Side-chain swaps in a minibinder against a VRR-NUC domain

The target is a VRR-NUC domain-containing protein from a marine sediment metagenome.

Target sequence: MKESDLKKTVKDYLQIGMNQGKWYYDRLNSGYAFVGTPQHPRRIKLCREGTSDFMVIMGVPVIDQWDNEAPIHRGCLVRLIFLELKSEKGKQRQEQEWFQKDVEEQGAEYFIIHSIEELQEILG

Starting binder, 88 residues: MLILGTKKDQKLFIKLWKKYRESGDAEAFIKEAIKAYKKLGNKEAARAFKNQLRRMKKSPQYYRFLERALKRSKGLDYPPASLYPIPQ

Backbone model:
């Protein structure tokens, strides 16, 4: 499966889950976007090189304090999951490895996805 | 939604997390969680942890992520979100 076909399939899957309230997702774009006119060109720096293709946010409801059996604190933890899509034989570039290290350092999750089945295993 | 919904469920999770975050042995952590929640009578939690173990076995990168996350959580007062089981 080509990476572009995988991106479309993954986007559709994530959209369905978001419509069902399972998570929030969005695409991430790196590099530059060109704006302005041919006479007055401008560019806007997007996300850093190595940024993954998608981000997914999931809420994890928790009760982390109790007084006897009565809950004291209801909260919601957040899972932040970055997804890098690759063709079957595609490999992570160095900038992508650095991005993975940086986001995992902050407690986020990062995964390389070669198929929709793999994504379903990762997201659970 | 809250598969760890009782005080006993939460205390058990925190106890197991504190035990295994020292080594980072995520597989041992989850295997003990399956047994402990079965014994506690929380079948939903046990099933969720069993699914998490299955995902670890099927995805080496997920396995390694859990080991890193568990070990990195040393010194925290509360378990990070990524270690919680997903409702089935």
């Amino acid at each position: 499966m080509k990476e572009s076909d995988l991106k479309k399939t993954v986007k559709d899957y994530l959209q369905i889950g978001m419509n069902q309230g399972k998570w929030y997702y969005d695409r991430l774009n790196s590099g530059y976007a060109f704006v302005g006119t041919p006479q007055h060109p401008r560019r806007i720096k997007l996300c850093r090189e190595g940024t993954s293709d998608f981000m997914v946010i999931m809420g994890v409801p928790v009760i982390d304090q109790w007084d006897n059996e009565a809950p004291i604190h209801r909260g919601c933890l957040v899972r932040l999951i970055f997804l890098e899509l690759k063709s079957e034989k595609g490999k992570q570039r160095q900038e992508q490895e650095w991005f993975q290290k940086d986001v995992e350092e902050q407690g986020a999750e990062y995964f390389i996805i070669h198929s929709i089945e793999e994504l379903q295993e990762i997201l659970g | 939604m809250l598969i760890l919904g009782t005080k006993k469920d939460q205390k058990l999770f925190i106890k197991l997390w504190k035990k295994y975050r020292e080594s980072g042995d995520a597989e041992a952590f989850i295997k003990e969680a399956i047994k402990a929640y079965k014994k506690l009578g929380n079948k939903e939690a046990a099933r969720a942890f069993k699914n998490q173990l299955r995902r670890m076995k099927k995805s080496p990168q997920y396995y390694r992520f859990l080991e890193r996350a568990l070990k990195r959580s040393k010194g925290l007062d509360y378990p990070p979100a990524s270690l919680y089981p997903i409702p089935q």

Nothing here is measured: every structure and every effect on binding is a computed prediction.

We begin with F65S. Binder F65, in helix 4, rests against target E109 and F111. Under F65S, predicted affinity for the target goes up, and this mutant becomes the incumbent, the design to build on and beat. Serine still touches target F111, while binder K58 gains a salt bridge to target E121. A smaller side chain may let the helix settle differently, though the contacts give no firm explanation.

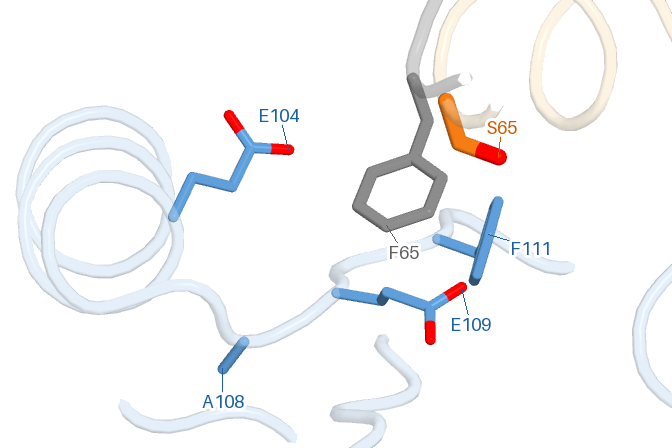
F65S near target E104, E109 and F111, with the old side chain gray, the new one orange and target residues blue. These views use one predicted model apiece and draw its polar contacts as dashes; the text counts only contacts that most of the models share.

Next is Q10L/S59K/R68M/S82N. Binder Q10 hydrogen-bonds to the target's I63 backbone and touches its W66; S59 grazes target I122, R68 pairs with target E104, and S82 contacts target R79. When you put these swaps into the binder, predicted affinity falls sharply. K59 gains a salt bridge to target E118 and N82 adds contact with target E109, but L10 and M68 keep only nonpolar contacts. Their lost hydrogen bond and salt bridge are plausible costs, though no swap is isolated.

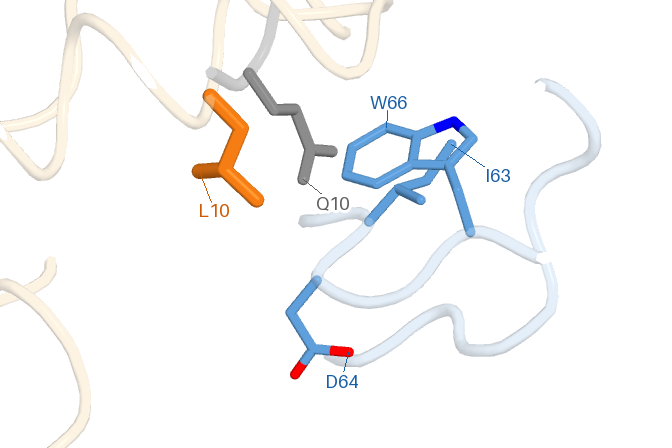
Q10L beside target I63, D64 and W66.

Now consider R54V. Binder R54, in helix 3, forms a salt bridge with target E121. The short version for R54V: likely worse binding. Valine makes no lasting contact, and neighboring R55 loses its hydrogen bonds to the target backbone at E121 and I122. A short, uncharged side chain presumably cannot hold this acidic spot.

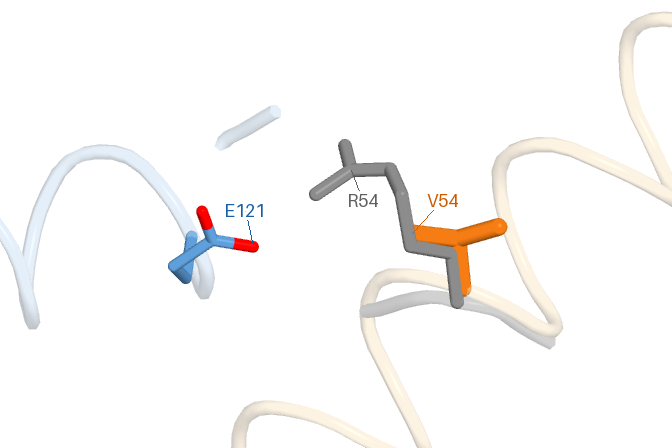
R54V with target E121.

R54H places histidine at the same position, again replacing the arginine paired with target E121. Predicted affinity following R54H turns out lower. Histidine only brushes the glutamate, and binder R55 again loses its bond to target I122. Being shorter and mostly neutral, histidine seems a poor substitute too.

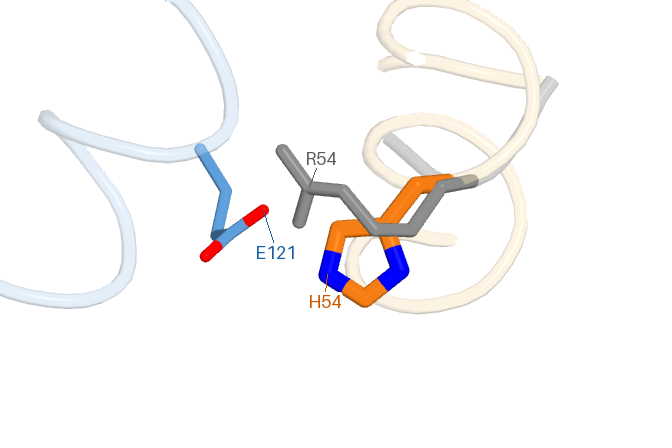
R54H with target E121.

In G5A/Y37F/R64K/S65F, binder G5 grazes target I63 and W66, S65 touches target F111, and Y37 and R64 have no regular partners. Under these swaps, modelled affinity holds about steady, and the incumbent stays. F65 regains target E109, while the other three make little or no contact. Since phenylalanine returns without evident cost, either its companions compensate or the preference for serine depends on context.

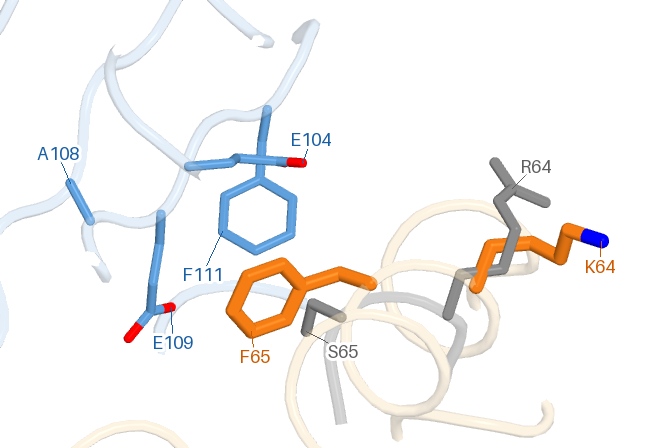
S65F and R64K near target E104, E109 and F111.

L2K changes the binder's N-terminal loop, where leucine lies against target P61, V62 and I63. When you put L2K into the binder, predicted affinity falls. Lysine keeps just a faint contact with target P61. This nonpolar patch probably rewards a side chain that can be buried, whereas a charged tip prefers water.

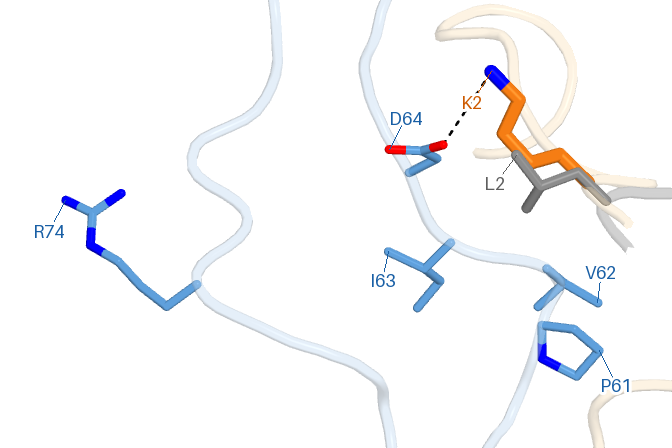
L2K beside target P61, V62 and I63.

Take R72K/Y78L/A81I/S82A. Binder R72 hydrogen-bonds to the target's E104 backbone. In the C-terminal loop, Y78 touches target L77, A81 touches target V60 and L77, and S82 touches target R79. The short version: likely much worse binding. K72 loses the hydrogen bond, L78 loses contact, and A82 shifts to target E109. I81 reaches target R79 as well, but binder Y84 leaves target V62. Extra bulk may displace the loop, although any of the swaps could contribute.

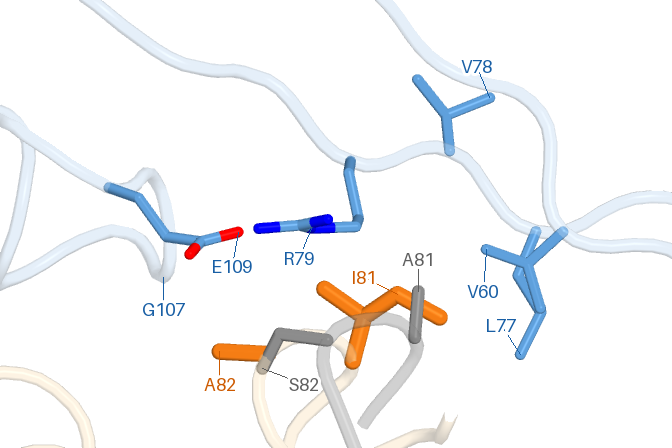
A81I and S82A near target V60, L77, R79 and E109.

R55Q returns to helix 3, where binder R55 hydrogen-bonds to the target backbone at E121 and I122 and lies against target E121 and G124. Computed affinity following R55Q turns out lower. Glutamine keeps the hydrogen bonds but not the packing, and binder R54 loses its salt bridge. Arginine's length and charge may suit the end of this target helix, where backbone carbonyls are exposed.

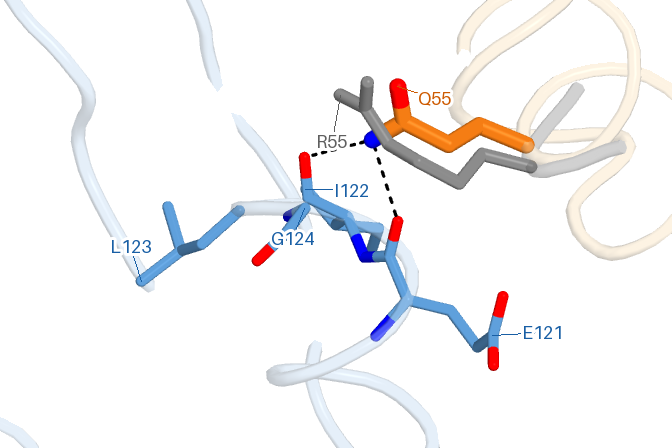
R55Q beside target E121, I122, L123 and G124.

Q52E alters a helix 3 residue with no persistent target contact. Under Q52E, predicted affinity goes up, making this the new incumbent. Glutamate has no steady partner either, but binder Y62 now hydrogen-bonds to target R79 and touches target F111, and binder R72 packs against target E104. The benefit appears indirect. Binder R54 loses its salt bridge here, so that pair is dispensable in this setting.

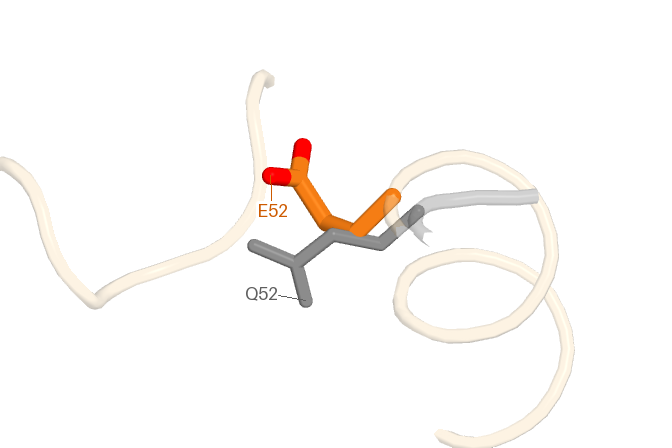
Q52E, with no target residue close enough to draw.

Next comes K7R/S65T/R72K/Q88E. Binder K7, in helix 1, lies against target W66 and E69 and hydrogen-bonds to the target's N68 backbone. S65 touches target F111, while R72 and Q88 bond to the target backbone at E104 and L123, respectively. When you put these swaps in, expected affinity falls. R7 and T65 add packing, K72 trades its hydrogen bond for a salt bridge to target E105, and E88 loses contact. Binder Y62 also releases target R79. The lost hydrogen bonds may outweigh the gains, but blame cannot be divided.

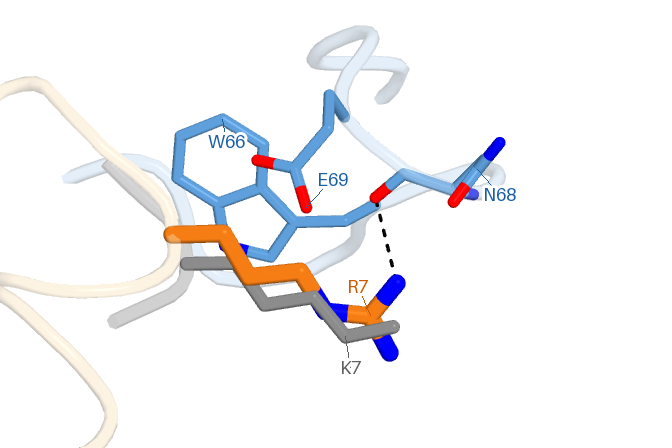
K7R beside target W66, N68 and E69.

S82T adds a methyl group to a loop serine that touches target E109. The short version for S82T: likely no change, so serine stays. Threonine hydrogen-bonds to that glutamate, as does binder S65, while binder R72 lets go of target E104. The gains and losses may simply cancel.

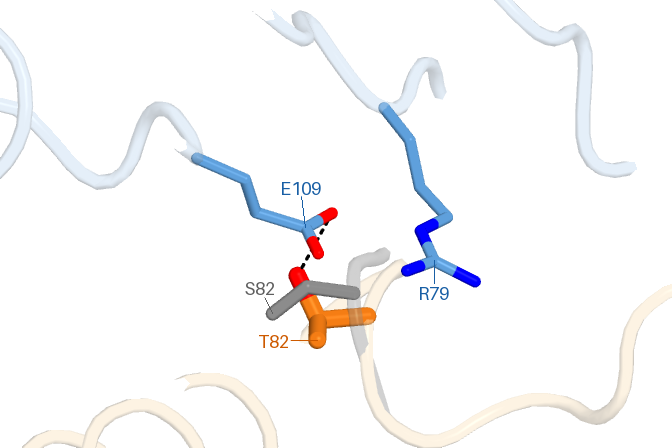
S82T near target R79 and E109.

Q61E concerns helix 4, where binder Q61 rests on target F111 and hydrogen-bonds to the target's I112 backbone and E118. Predicted affinity following Q61E turns out far lower. Glutamate merely touches target I112, with the hydrogen bonds gone. Although similar in shape, it lacks the amide's ability to donate them and brings negative charge near target E118, which probably explains the large loss.

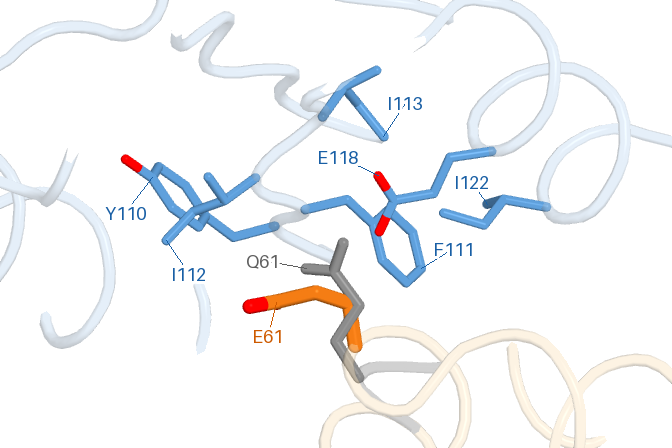
Q61E among target F111, I112 and E118.

In G5S/Y37F/K57L/Y63K, binder G5 skims target I63 and W66, and the other positions make no sustained contact. Under these swaps, predicted affinity goes up, and all four enter the incumbent. The new side chains engage the target no more than the old, but binder Q10 gains hydrogen bonds to target W66 and the I63 backbone. Better positioning of helix 1 is one possibility; no single swap can take the credit.

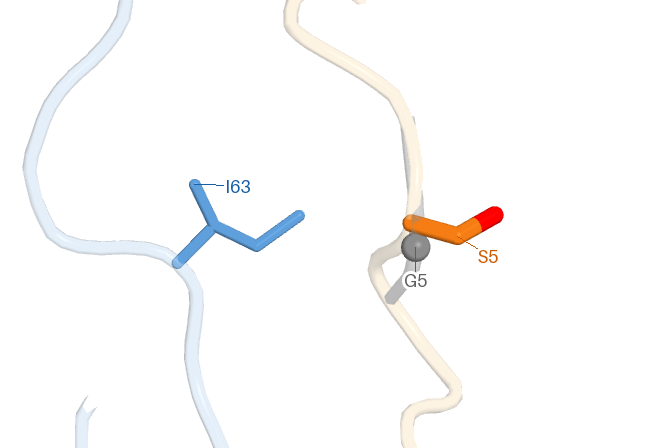
G5S near target I63.

E67D shortens a helix 4 side chain that has no regular target partner. When you put E67D into the binder, modelled affinity holds, and the incumbent stands. Aspartate also stays clear of the target, so a swap that preserves charge presumably matters little here.

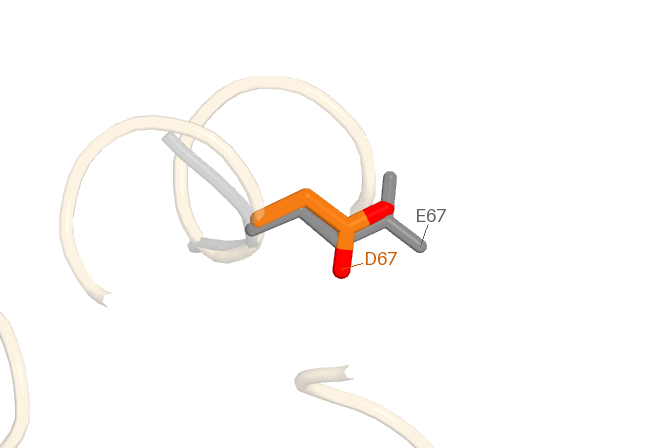
E67D, with no target residue near enough to show.

Q61R replaces the glutamine that lies on target F111 and bonds to the target's I112 backbone. The short version for Q61R: likely worse binding. Arginine touches target I112 but loses both the hydrogen bond and the aromatic contact. With either charge faring worse, the site seems to call for the size and bonding geometry of a neutral amide.

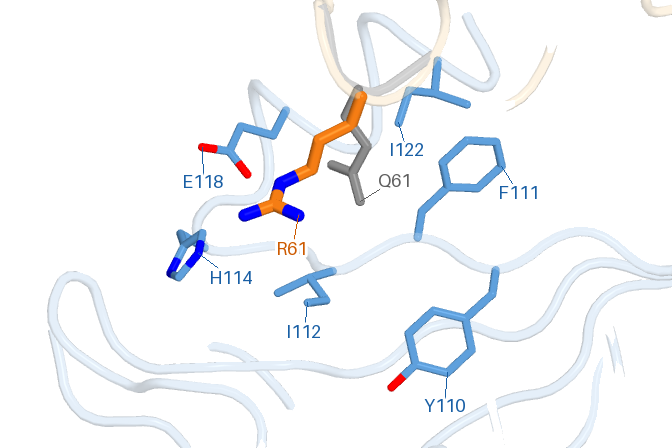
Q61R among target F111, I112, H114 and E118.

L2D revisits the leucine covering target P61, V62 and I63. Computed affinity following L2D turns out lower. Aspartate forms a salt bridge with target R74 but abandons the patch, and binder Q10 loses its bond to target W66. An exposed ion pair apparently does not repay the lost packing.

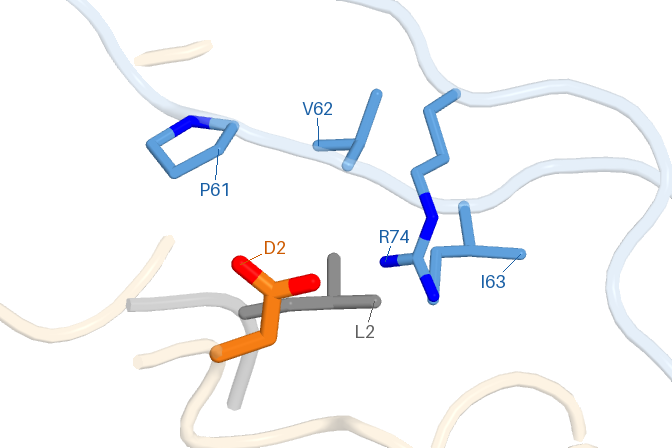
L2D near target P61, V62, I63 and R74.

Consider R55A/S65D/Y84L/Q88E. Binder R55 bonds to the target backbone at I122 and G124, and S65 touches target F111. Y84 covers target V60, V62 and L77 and makes a backbone hydrogen bond to target R79, while Q88 now has no steady partner. Under these swaps, predicted affinity goes down steeply. The complex cannot be placed reliably, so new contacts are unknown. Shrinking R55 and Y84 while adding acid near target E109 could disturb several anchors at once.

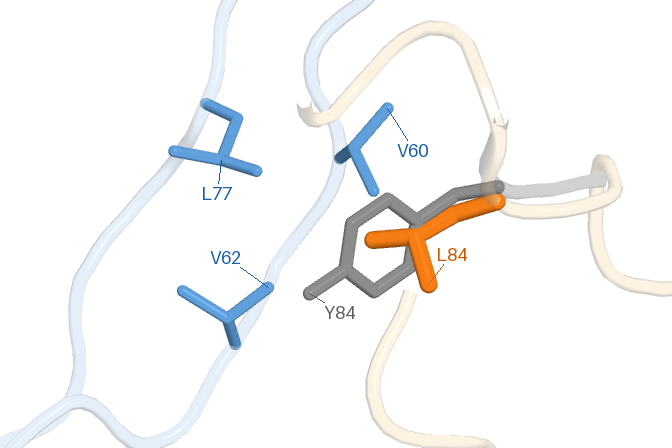
Y84L beside target V60, V62 and L77, with the mutant laid onto the earlier design's pose.

K8E reverses a charge in helix 1, at a position without lasting target contact. When you put K8E into the binder, expected affinity holds, and the swap is not kept. Glutamate finds no partner either, which probably explains the tolerance.

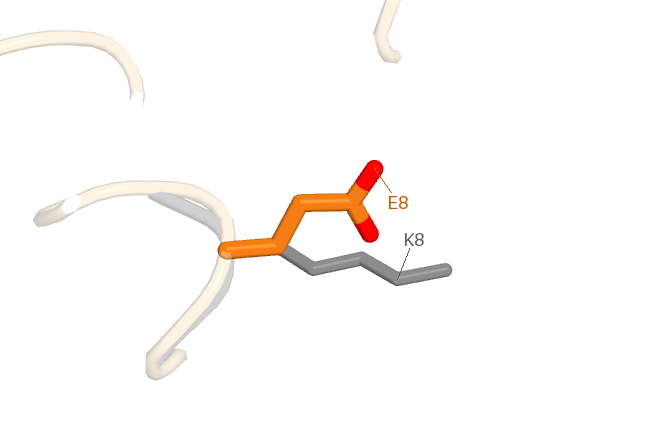
K8E, with no target residue within drawing range.

In M1A/L2Q/E52I/R54E, binder L2 covers target P61, V62 and I63, while M1, E52 and R54 only brush target P61, R79 and G124, respectively. The short version: likely worse binding. Q2 stays on the patch, the other three lose contact, and binder Y62 drops its bond to target R79. Polarity at position 2, undoing Q52E, and acid near target E121 are all possible causes.

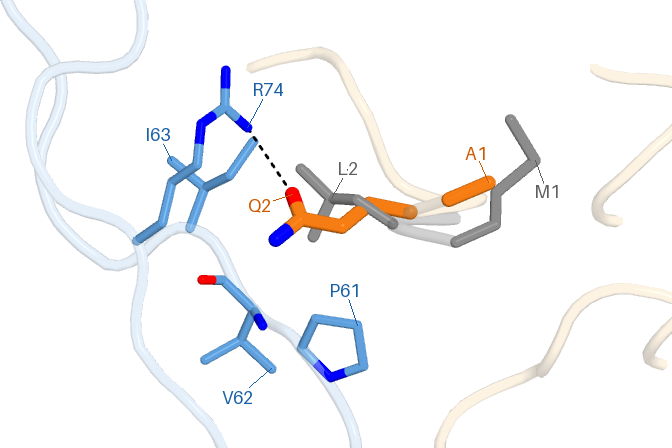
L2Q and M1A near target P61, V62, I63 and R74.

The best design overall carries G5S/Y37F/Q52E/K57L/Y63K/F65S. It is predicted to bind far better than the start, with a confidently modelled interface.

Final binder: MLILSTKKDQKLFIKLWKKYRESGDAEAFIKEAIKAFKKLGNKEAARAFKNELRRMLKSPQYKRSLERALKRSKGLDYPPASLYPIPQ

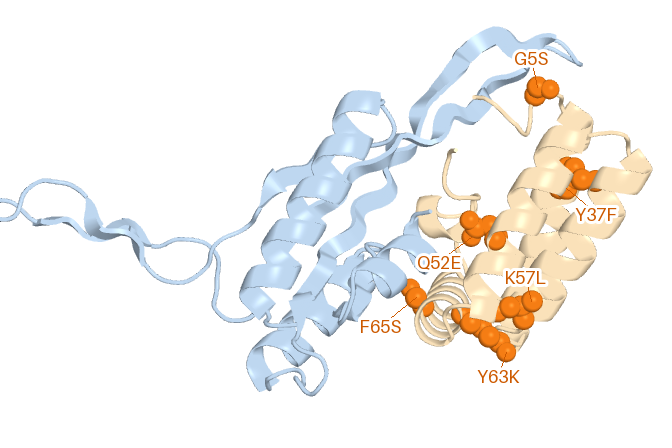
The final complex, with the target pale blue, the binder pale orange and side chains that differ from the start as orange spheres.

What does this target want? The predictions favor leucine at binder position 2 on the target's P61, V62 and I63 patch, glutamine at 61 against target F111 and the I112 backbone, and arginine at 55 by target I122 and G124. Arginine also beats valine and histidine at 54, although its salt bridge comes and goes. Serine at 65 and glutamate at 52 are favored for less direct reasons.

Other binder contacts look worth keeping, though none is tested alone: K7 and Q10 around target W66, Y62 at target R79 and F111, R68 and R72 at target E104, and a small A81 and aromatic Y84 by target L77. The predictions argue against charge at positions 2 and 61, shorter side chains at 54 and 55, and trading established packing or backbone hydrogen bonds for a new salt bridge.